The target was a carboxypeptidase-like regulatory domain-containing protein from Paraflavitalea. The site on it combined several strands with their neighbouring loops, and the binder was a nanobody, numbered here sequentially along its chain. All structures and binding outcomes were predictions, with no measured affinities behind them.

Target sequence: MIRKHALLLLMTVGILQLSWKAVTREERNSTTQQRRSQRTITGTILAAGESTPIEGVSVAVKGTKTVSGTQADGIYYIPVTEKDSILVFSHCDFDTLEVKLTAASEYNISLSRKKNQ

Starting nanobody: EVQLQESGGGLVQAGGSLRLSCAASGRTSSIHYMGWFRQAPGKEREFVAEINWSTGYTYYADSVKGRFTISRDNAKNTVYLQMNSLKPEDTAVYYCAAIDLSGGRKKYWGQGTQVTVSS

The two are predicted to dock like this:
Amino acid sequence: MIRKHALLLLMTVGILQLSWKAVTREERNSTTQQRRSQRTITGTILAAGESTPIEGVSVAVKGTKTVSGTQADGIYYIPVTEKDSILVFSHCDFDTLEVKLTAASEYNISLSRKKNQ
Amino acid sequence: EVQLQESGGGLVQAGGSLRLSCAASGRTSSIHYMGWFRQAPGKEREFVAEINWSTGYTYYADSVKGRFTISRDNAKNTVYLQMNSLKPEDTAVYYCAAIDLSGGRKKYWGQGTQVTVSS
């Protein structure tokens, strides 16, 4: 009686442990594969001629829904893939700038203030 | 940590041309932009032009747009200011400037080069 129940408990625990390891390993590999096709672009955005950081700049990957922005330090981070080629920098007080991406991961940007009309 | 050396200033007649050079040395790996400012006697230092180091895009003060051209030589960490159609009001000490991002936003200045435009 007791030997049969102990054997069944050991088999069920072993099967559950193997299932968890397989699931964890597969999910980790899948996540690693996806991240290898992405990279993060970073940089500092300053007002041209003033050397002051610009807060609230919208940073967008052209042709996608990917958007980021700057904080008070003027720094941004935005994920891109190898197929992404253009970042769009916009702000209500500054002229919009499009920047073509190369292999670099750091793009430090200057924006021109809009003139008063 | 960044050292800037201007050259190319001098005396020129109105309508003439000059080319300024600014070589950067020291720790240059974190430069955001390089550019030019000028200061005439009795006036505040004013922006002239800058070239963004990441993109190569150029920016100009309205007073020089169409007459001055900023460019760079990536291999030499050097920027140039081609000044054409010079006017007496362009007379000033021209300063090279660089913004370095390491350790915050630190602005570096050259010693200046005199440009004098005679009428």

## Design 1: position 32

The CDR1 substitution H32->L made predicted binding far weaker than in the starting design. Histidine had hydrogen-bonded to the backbone of target T44 and I109 while lying against both, as well as L46, N108 and S110. The variant had no reliable placement. Leucine's side chain cannot form hydrogen bonds, which probably mattered beside these exposed backbone groups.

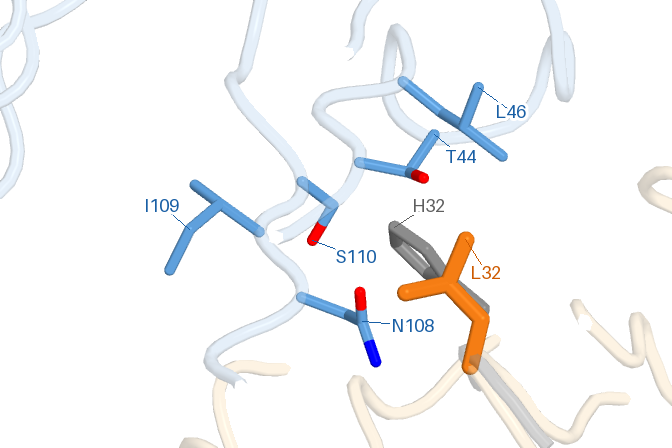
H32->L near target T44, L46 and N108 to S110, with the old side chain gray, the new one orange and the target blue. Dashes in these pictures mark polar contacts in a single prediction; a bond that most other predictions lack is treated as absent in the text.

## Design 2: position 101

L101->I, in CDR3 of the starting design, ranked better and became the best design so far. Leucine had touched target T44 and N108, whereas isoleucine touched only N108. Branching closer to the backbone may have suited the loop, but the contacts did not explain the gain.

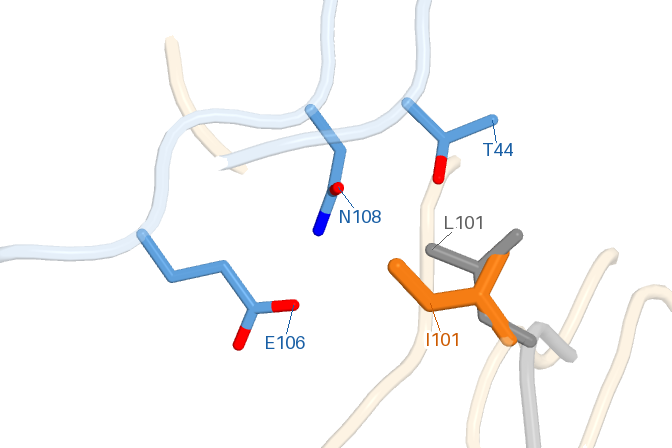
L101->I with target T44, E106 and N108.

## Design 3: positions 54, 57 and 107

Combining S54->G and Y57->G in CDR2 with K107->F in CDR3 gave much lower predicted affinity. Binder S54 had rested on target Y107 and N108, bonding to the N108 backbone. Binder Y57 had met target L97 and the E98 backbone, and binder K107 had bonded to target S51. All three hydrogen-bonding side chains went at once, and the resulting model was too uncertain to blame any one.

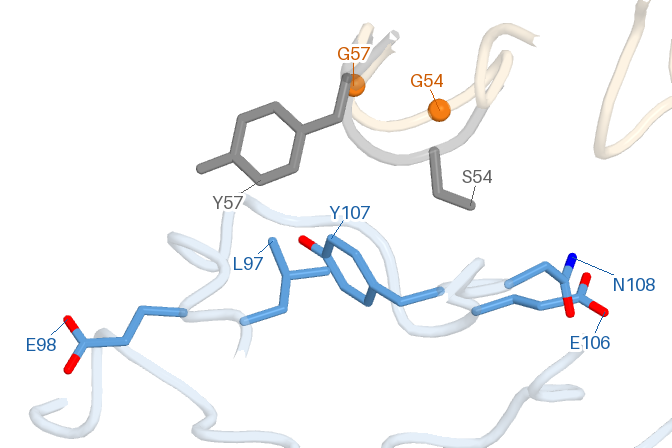
S54->G and Y57->G laid onto the earlier pose, near target L97, E98, Y107 and N108.

## Design 4: positions 59 and 105

With Y59->F in CDR2 and R105->V in CDR3, the nanobody ranked far worse. The tyrosine had covered target A48, S110 and S112 and hydrogen-bonded to the S110 backbone, while the arginine had lain across target L46 and P53. No dependable pose emerged to separate the effects of the missing hydroxyl and the shorter side chain.

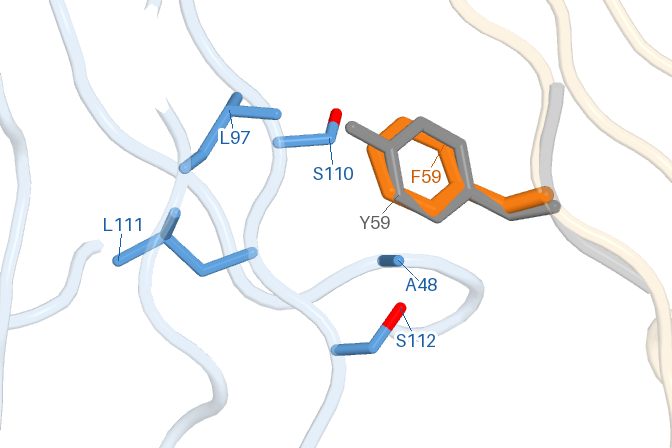
Y59->F with target A48, L97 and S110 to S112.

## Design 5: positions 54 and 105

Predicted binding was also much weaker with S54->H and R105->W. Rings replaced the small serine beside target Y107 and N108 and the flexible arginine over target L46 and P53. Crowding was possible, but the complex was too poorly defined to show it.

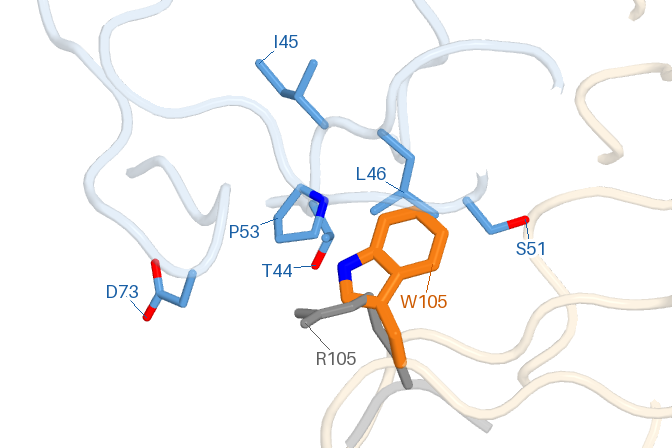
R105->W laid onto the earlier pose, near target L46, S51 and P53.

## Design 6: position 105

R105->T alone lowered predicted affinity sharply, so design 2 remained the best design so far. Threonine was shorter and uncharged, and perhaps could not replace arginine's contacts with target L46 and P53 in this background. Without a trustworthy pose, the cause stayed unclear.

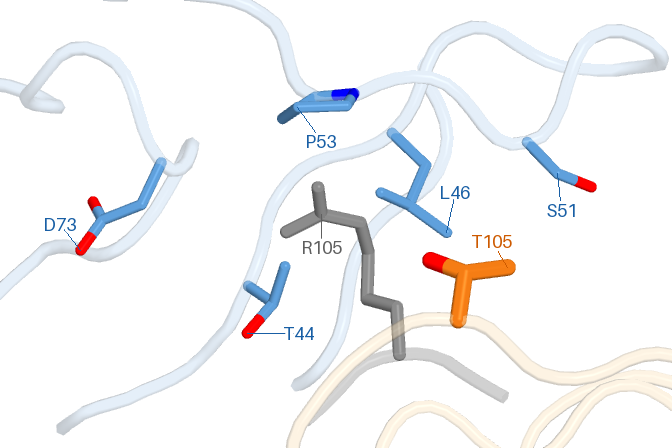
R105->T with target L46, S51 and P53.

## Design 7: positions 30 and 57

S30->G in CDR1 together with Y57->D in CDR2 gave stronger predicted binding, and both were carried forward. Binder position 30 had no lasting target contact before or after. At 57, aspartate only grazed target L97 and lacked tyrosine's hydrogen bond to the E98 backbone. The aromatic ring was evidently dispensable, although the contacts did not account for the improvement.

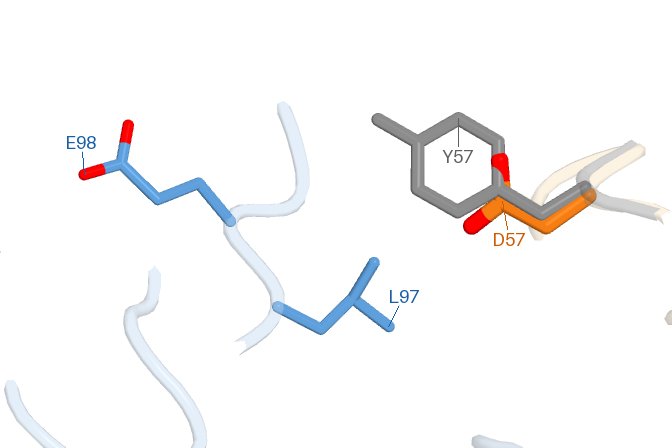
Y57->D with target L97 and E98.

## Design 8: positions 33 and 59

Adding Y33->A in CDR1 and Y59->F raised predicted affinity again, making this the best design so far. Alanine gave up the hydrogen bond to target S51. Phenylalanine lost the bond to the target S110 backbone but still covered A48, S110 and S112, suggesting that the ring mattered more than its hydroxyl. Binder H32 also shifted its packing from target T44 and I109 toward S110. Since Y59->F had been part of design 4 too, its effect could not be judged apart from the accompanying substitutions.

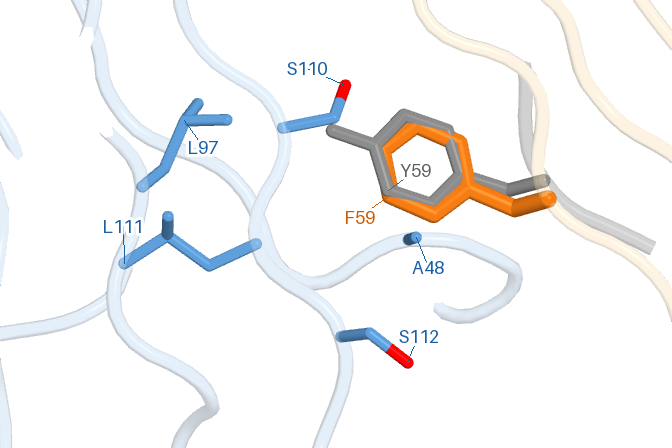
Y59->F with target A48, L97 and S110 to S112.

## Design 9: positions 52, 101 and 105

N52->V in CDR2, with I101->V and R105->E in CDR3, ranked far below design 8. Binder N52 had hydrogen-bonded to target S110 and the N108 backbone, which valine's side chain could not do. The other substitutions shortened the side chain touching target N108 and reversed the charge of one that now reached the S51 backbone as well as L46 and P53. Losing the amide was a plausible cause, but it was not isolated, and the binder's placement was unresolved.

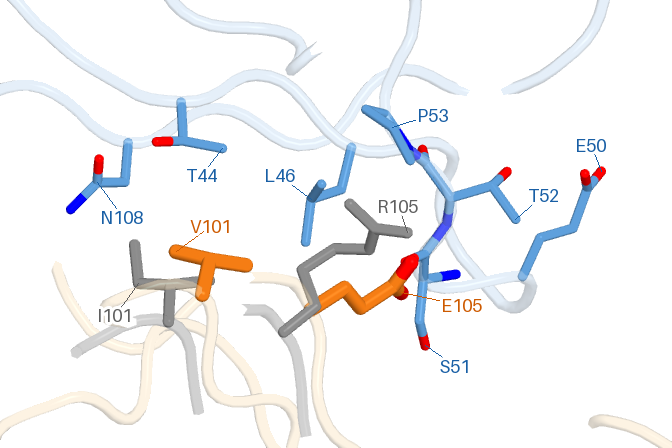
R105->E and I101->V laid onto the earlier pose, near target L46, S51, P53 and N108.

## Design 10: positions 50 and 52

The CDR2 pair E50->D and N52->W weakened predicted binding greatly. Binder E50 had touched target A48 and hydrogen-bonded to S110 and the G49 backbone, so it shared S110 with binder N52. A shorter acid and a bulky indole probably disrupted this polar network, though no credible pose was available to confirm it.

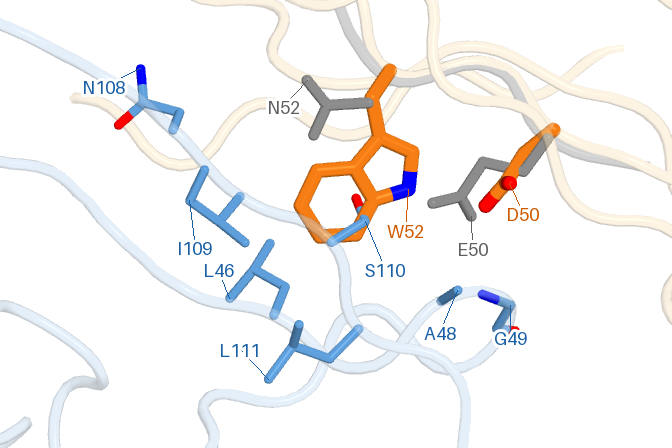
N52->W and E50->D laid onto the earlier pose, near target A48, G49, N108 and S110.

## Design 11: position 54

S54->Q left predicted affinity about unchanged and was not kept. Glutamine retained serine's bond to the target N108 backbone, added one to the E106 backbone and leaned on Y107 instead of N108. Those gains may have been offset elsewhere: binder H32 lost its bond to target T44, binder E50 its bond to target S110, and binder T55 its contact with target V99.

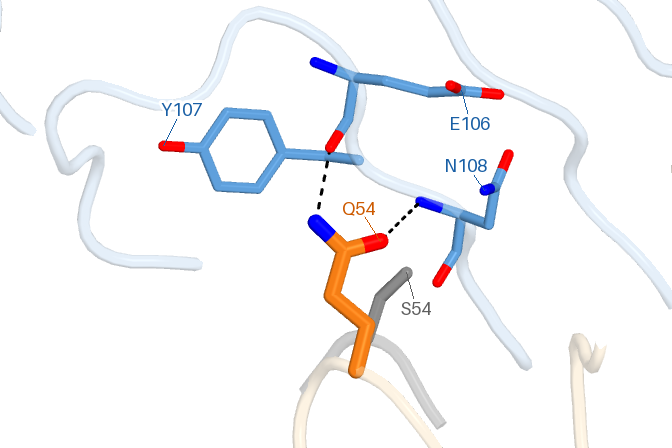
S54->Q with target E106, Y107 and N108.

## Design 12: position 105

R105->A ranked about level with design 8, which stayed the best design so far. Alanine still touched target L46 but no longer reached P53 or the S51 backbone, and binder I101 picked up a contact with target T44. Arginine's length and charge thus seemed unnecessary here. The contrast with threonine in design 6 could have reflected either the side chain or the intervening substitutions.

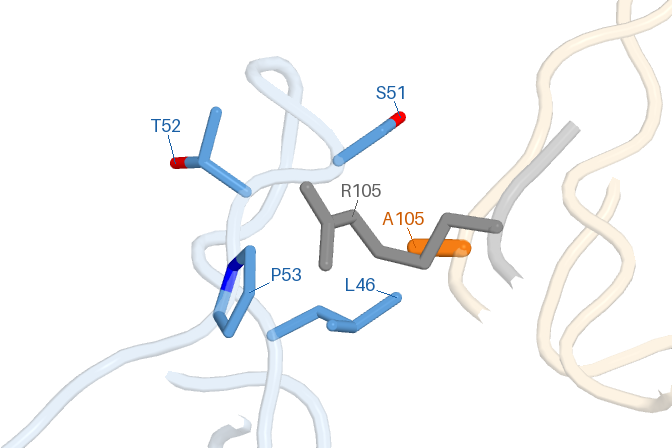
R105->A with target L46, S51 and P53.

## Design 13: positions 52 and 107

Predicted binding became far weaker with N52->L and K107->S, and the model settled on no clear pose. By now binder K107 only brushed target E50 and S51, whereas binder N52 still bonded to target N108 and S110. Leucine resembles asparagine in size but is nonpolar, making the loss of those bonds the likelier explanation.

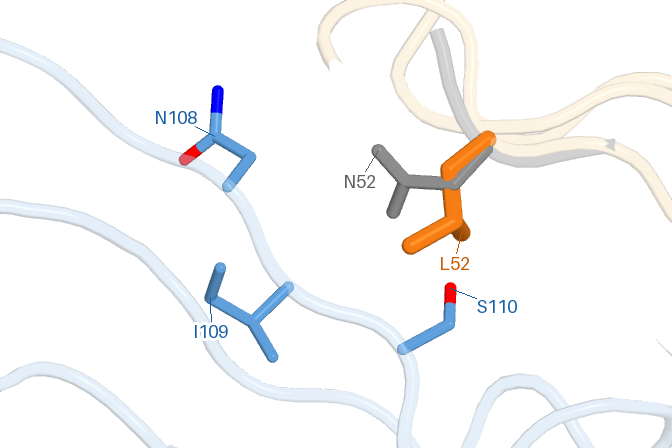
N52->L laid onto the earlier pose, near target N108, I109 and S110.

## Design 14: positions 99, 101 and 105

The CDR3 substitutions I99->T, I101->V and R105->V together ranked better, giving a new best design so far. Threonine kept isoleucine's contact with target S51 and added a hydrogen bond, a natural match for a serine hydroxyl. Binder V101 rested on target T44 rather than N108, and binder V105 kept only the hydrophobic contact with target L46.

Elsewhere, binder H32 regained packing on target T44, while binder E50 lost target A48 and binder F59 lost target S112. The new hydrogen bond may have helped, but it was never tested alone. Both valines had also appeared in much lower-ranked combinations, so context seemed important.

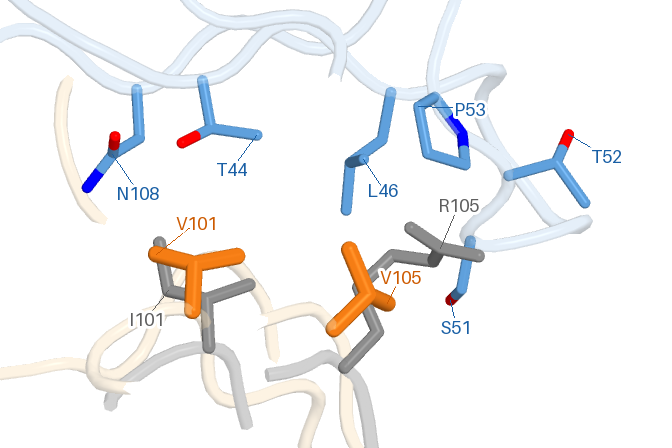
R105->V and I101->V with target T44, L46, S51, P53 and N108.

## Design 15: positions 52, 54 and 59

N52->R, S54->G and F59->Y produced far lower predicted affinity than design 14. The nanobody adopted a different pose, giving up these residues' contacts with target A48, Y107, N108 and S110. Binder R52 instead formed a salt bridge with target D73, touched Q71 and bonded to the I75 backbone. Binder Y59 met target Q71 and Y77, and binder G54 made no steady contact. These new interactions apparently could not replace the original network.

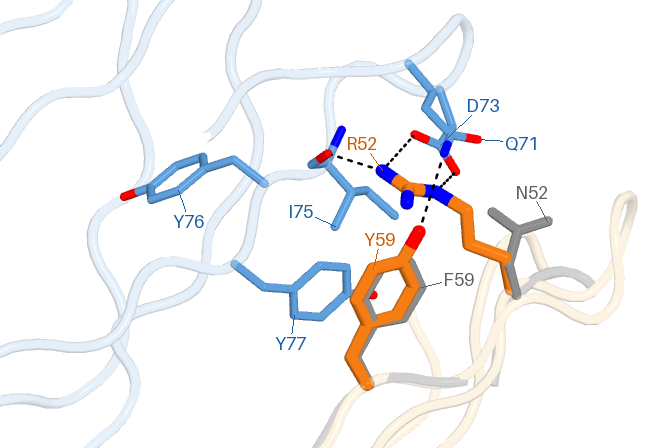
N52->R and F59->Y with the old binder laid onto the new pose, near target Q71, D73, I75 and Y77.

## Design 16: positions 52 and 59

N52->Q with F59->E ranked far worse than design 14. The longer amide bonded to the target S110 backbone but lost asparagine's bonds to the S110 side chain and N108 backbone. Glutamate still touched target A48 and bonded to S112, but no longer covered S110.

Binder H32 left target T44 and L46 while gaining contacts with I109 and S110, and binder V101 picked up target N108. Either substitution could have caused this rearrangement, which suggested that keeping an amide at 52 was no guarantee of keeping the interface geometry.

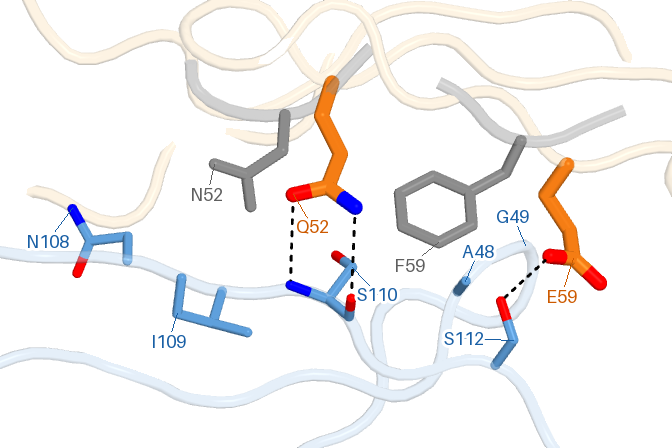
N52->Q and F59->E with target A48, N108, S110 and S112.

## What the predictions favored

Design 14 was the best overall, ranking far better than the start with a confidently modelled interface. It carried S30->G, Y33->A, Y57->D, Y59->F, I99->T, L101->V and R105->V.

Final nanobody: EVQLQESGGGLVQAGGSLRLSCAASGRTSGIHAMGWFRQAPGKEREFVAEINWSTGDTFYADSVKGRFTISRDNAKNTVYLQMNSLKPEDTAVYYCAATDVSGGVKKYWGQGTQVTVSS

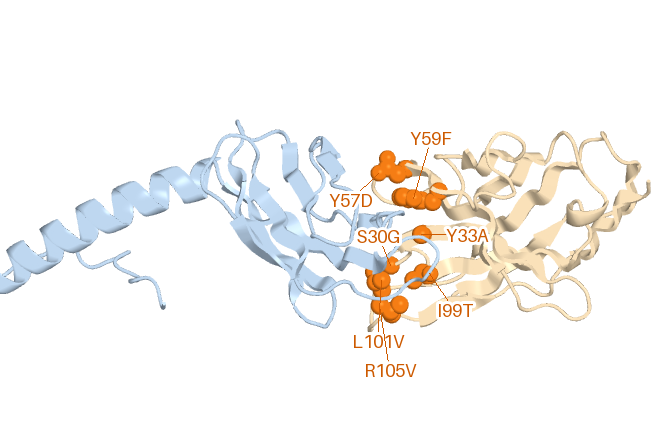
The final complex, with the target pale blue, the binder pale orange and side chains that differ from the start as orange spheres.

The predictions favored a polar core facing target N108 to S110. Binder H32 bonded to the target T44 and I109 backbones, binder E50 and N52 shared target S110, and serine or glutamine at binder 54 engaged the target N108 backbone. Around this core, they favored an aromatic ring at binder 59 over target A48 and S110, and a compact CDR3, with threonine at 99 facing target S51 and valines at 101 and 105 on target T44 and L46. In the framework, binder F47 lay against target G49 and binder D62 paired with target K115, although neither was varied.

The tyrosines at binder 33 and 57 were expendable, while position 105 tolerated small side chains only in some backgrounds. The main things to avoid were a nonpolar replacement for binder H32, as leucine showed, and disturbing binder N52. Every design that replaced that asparagine ranked far worse, though always with other substitutions alongside.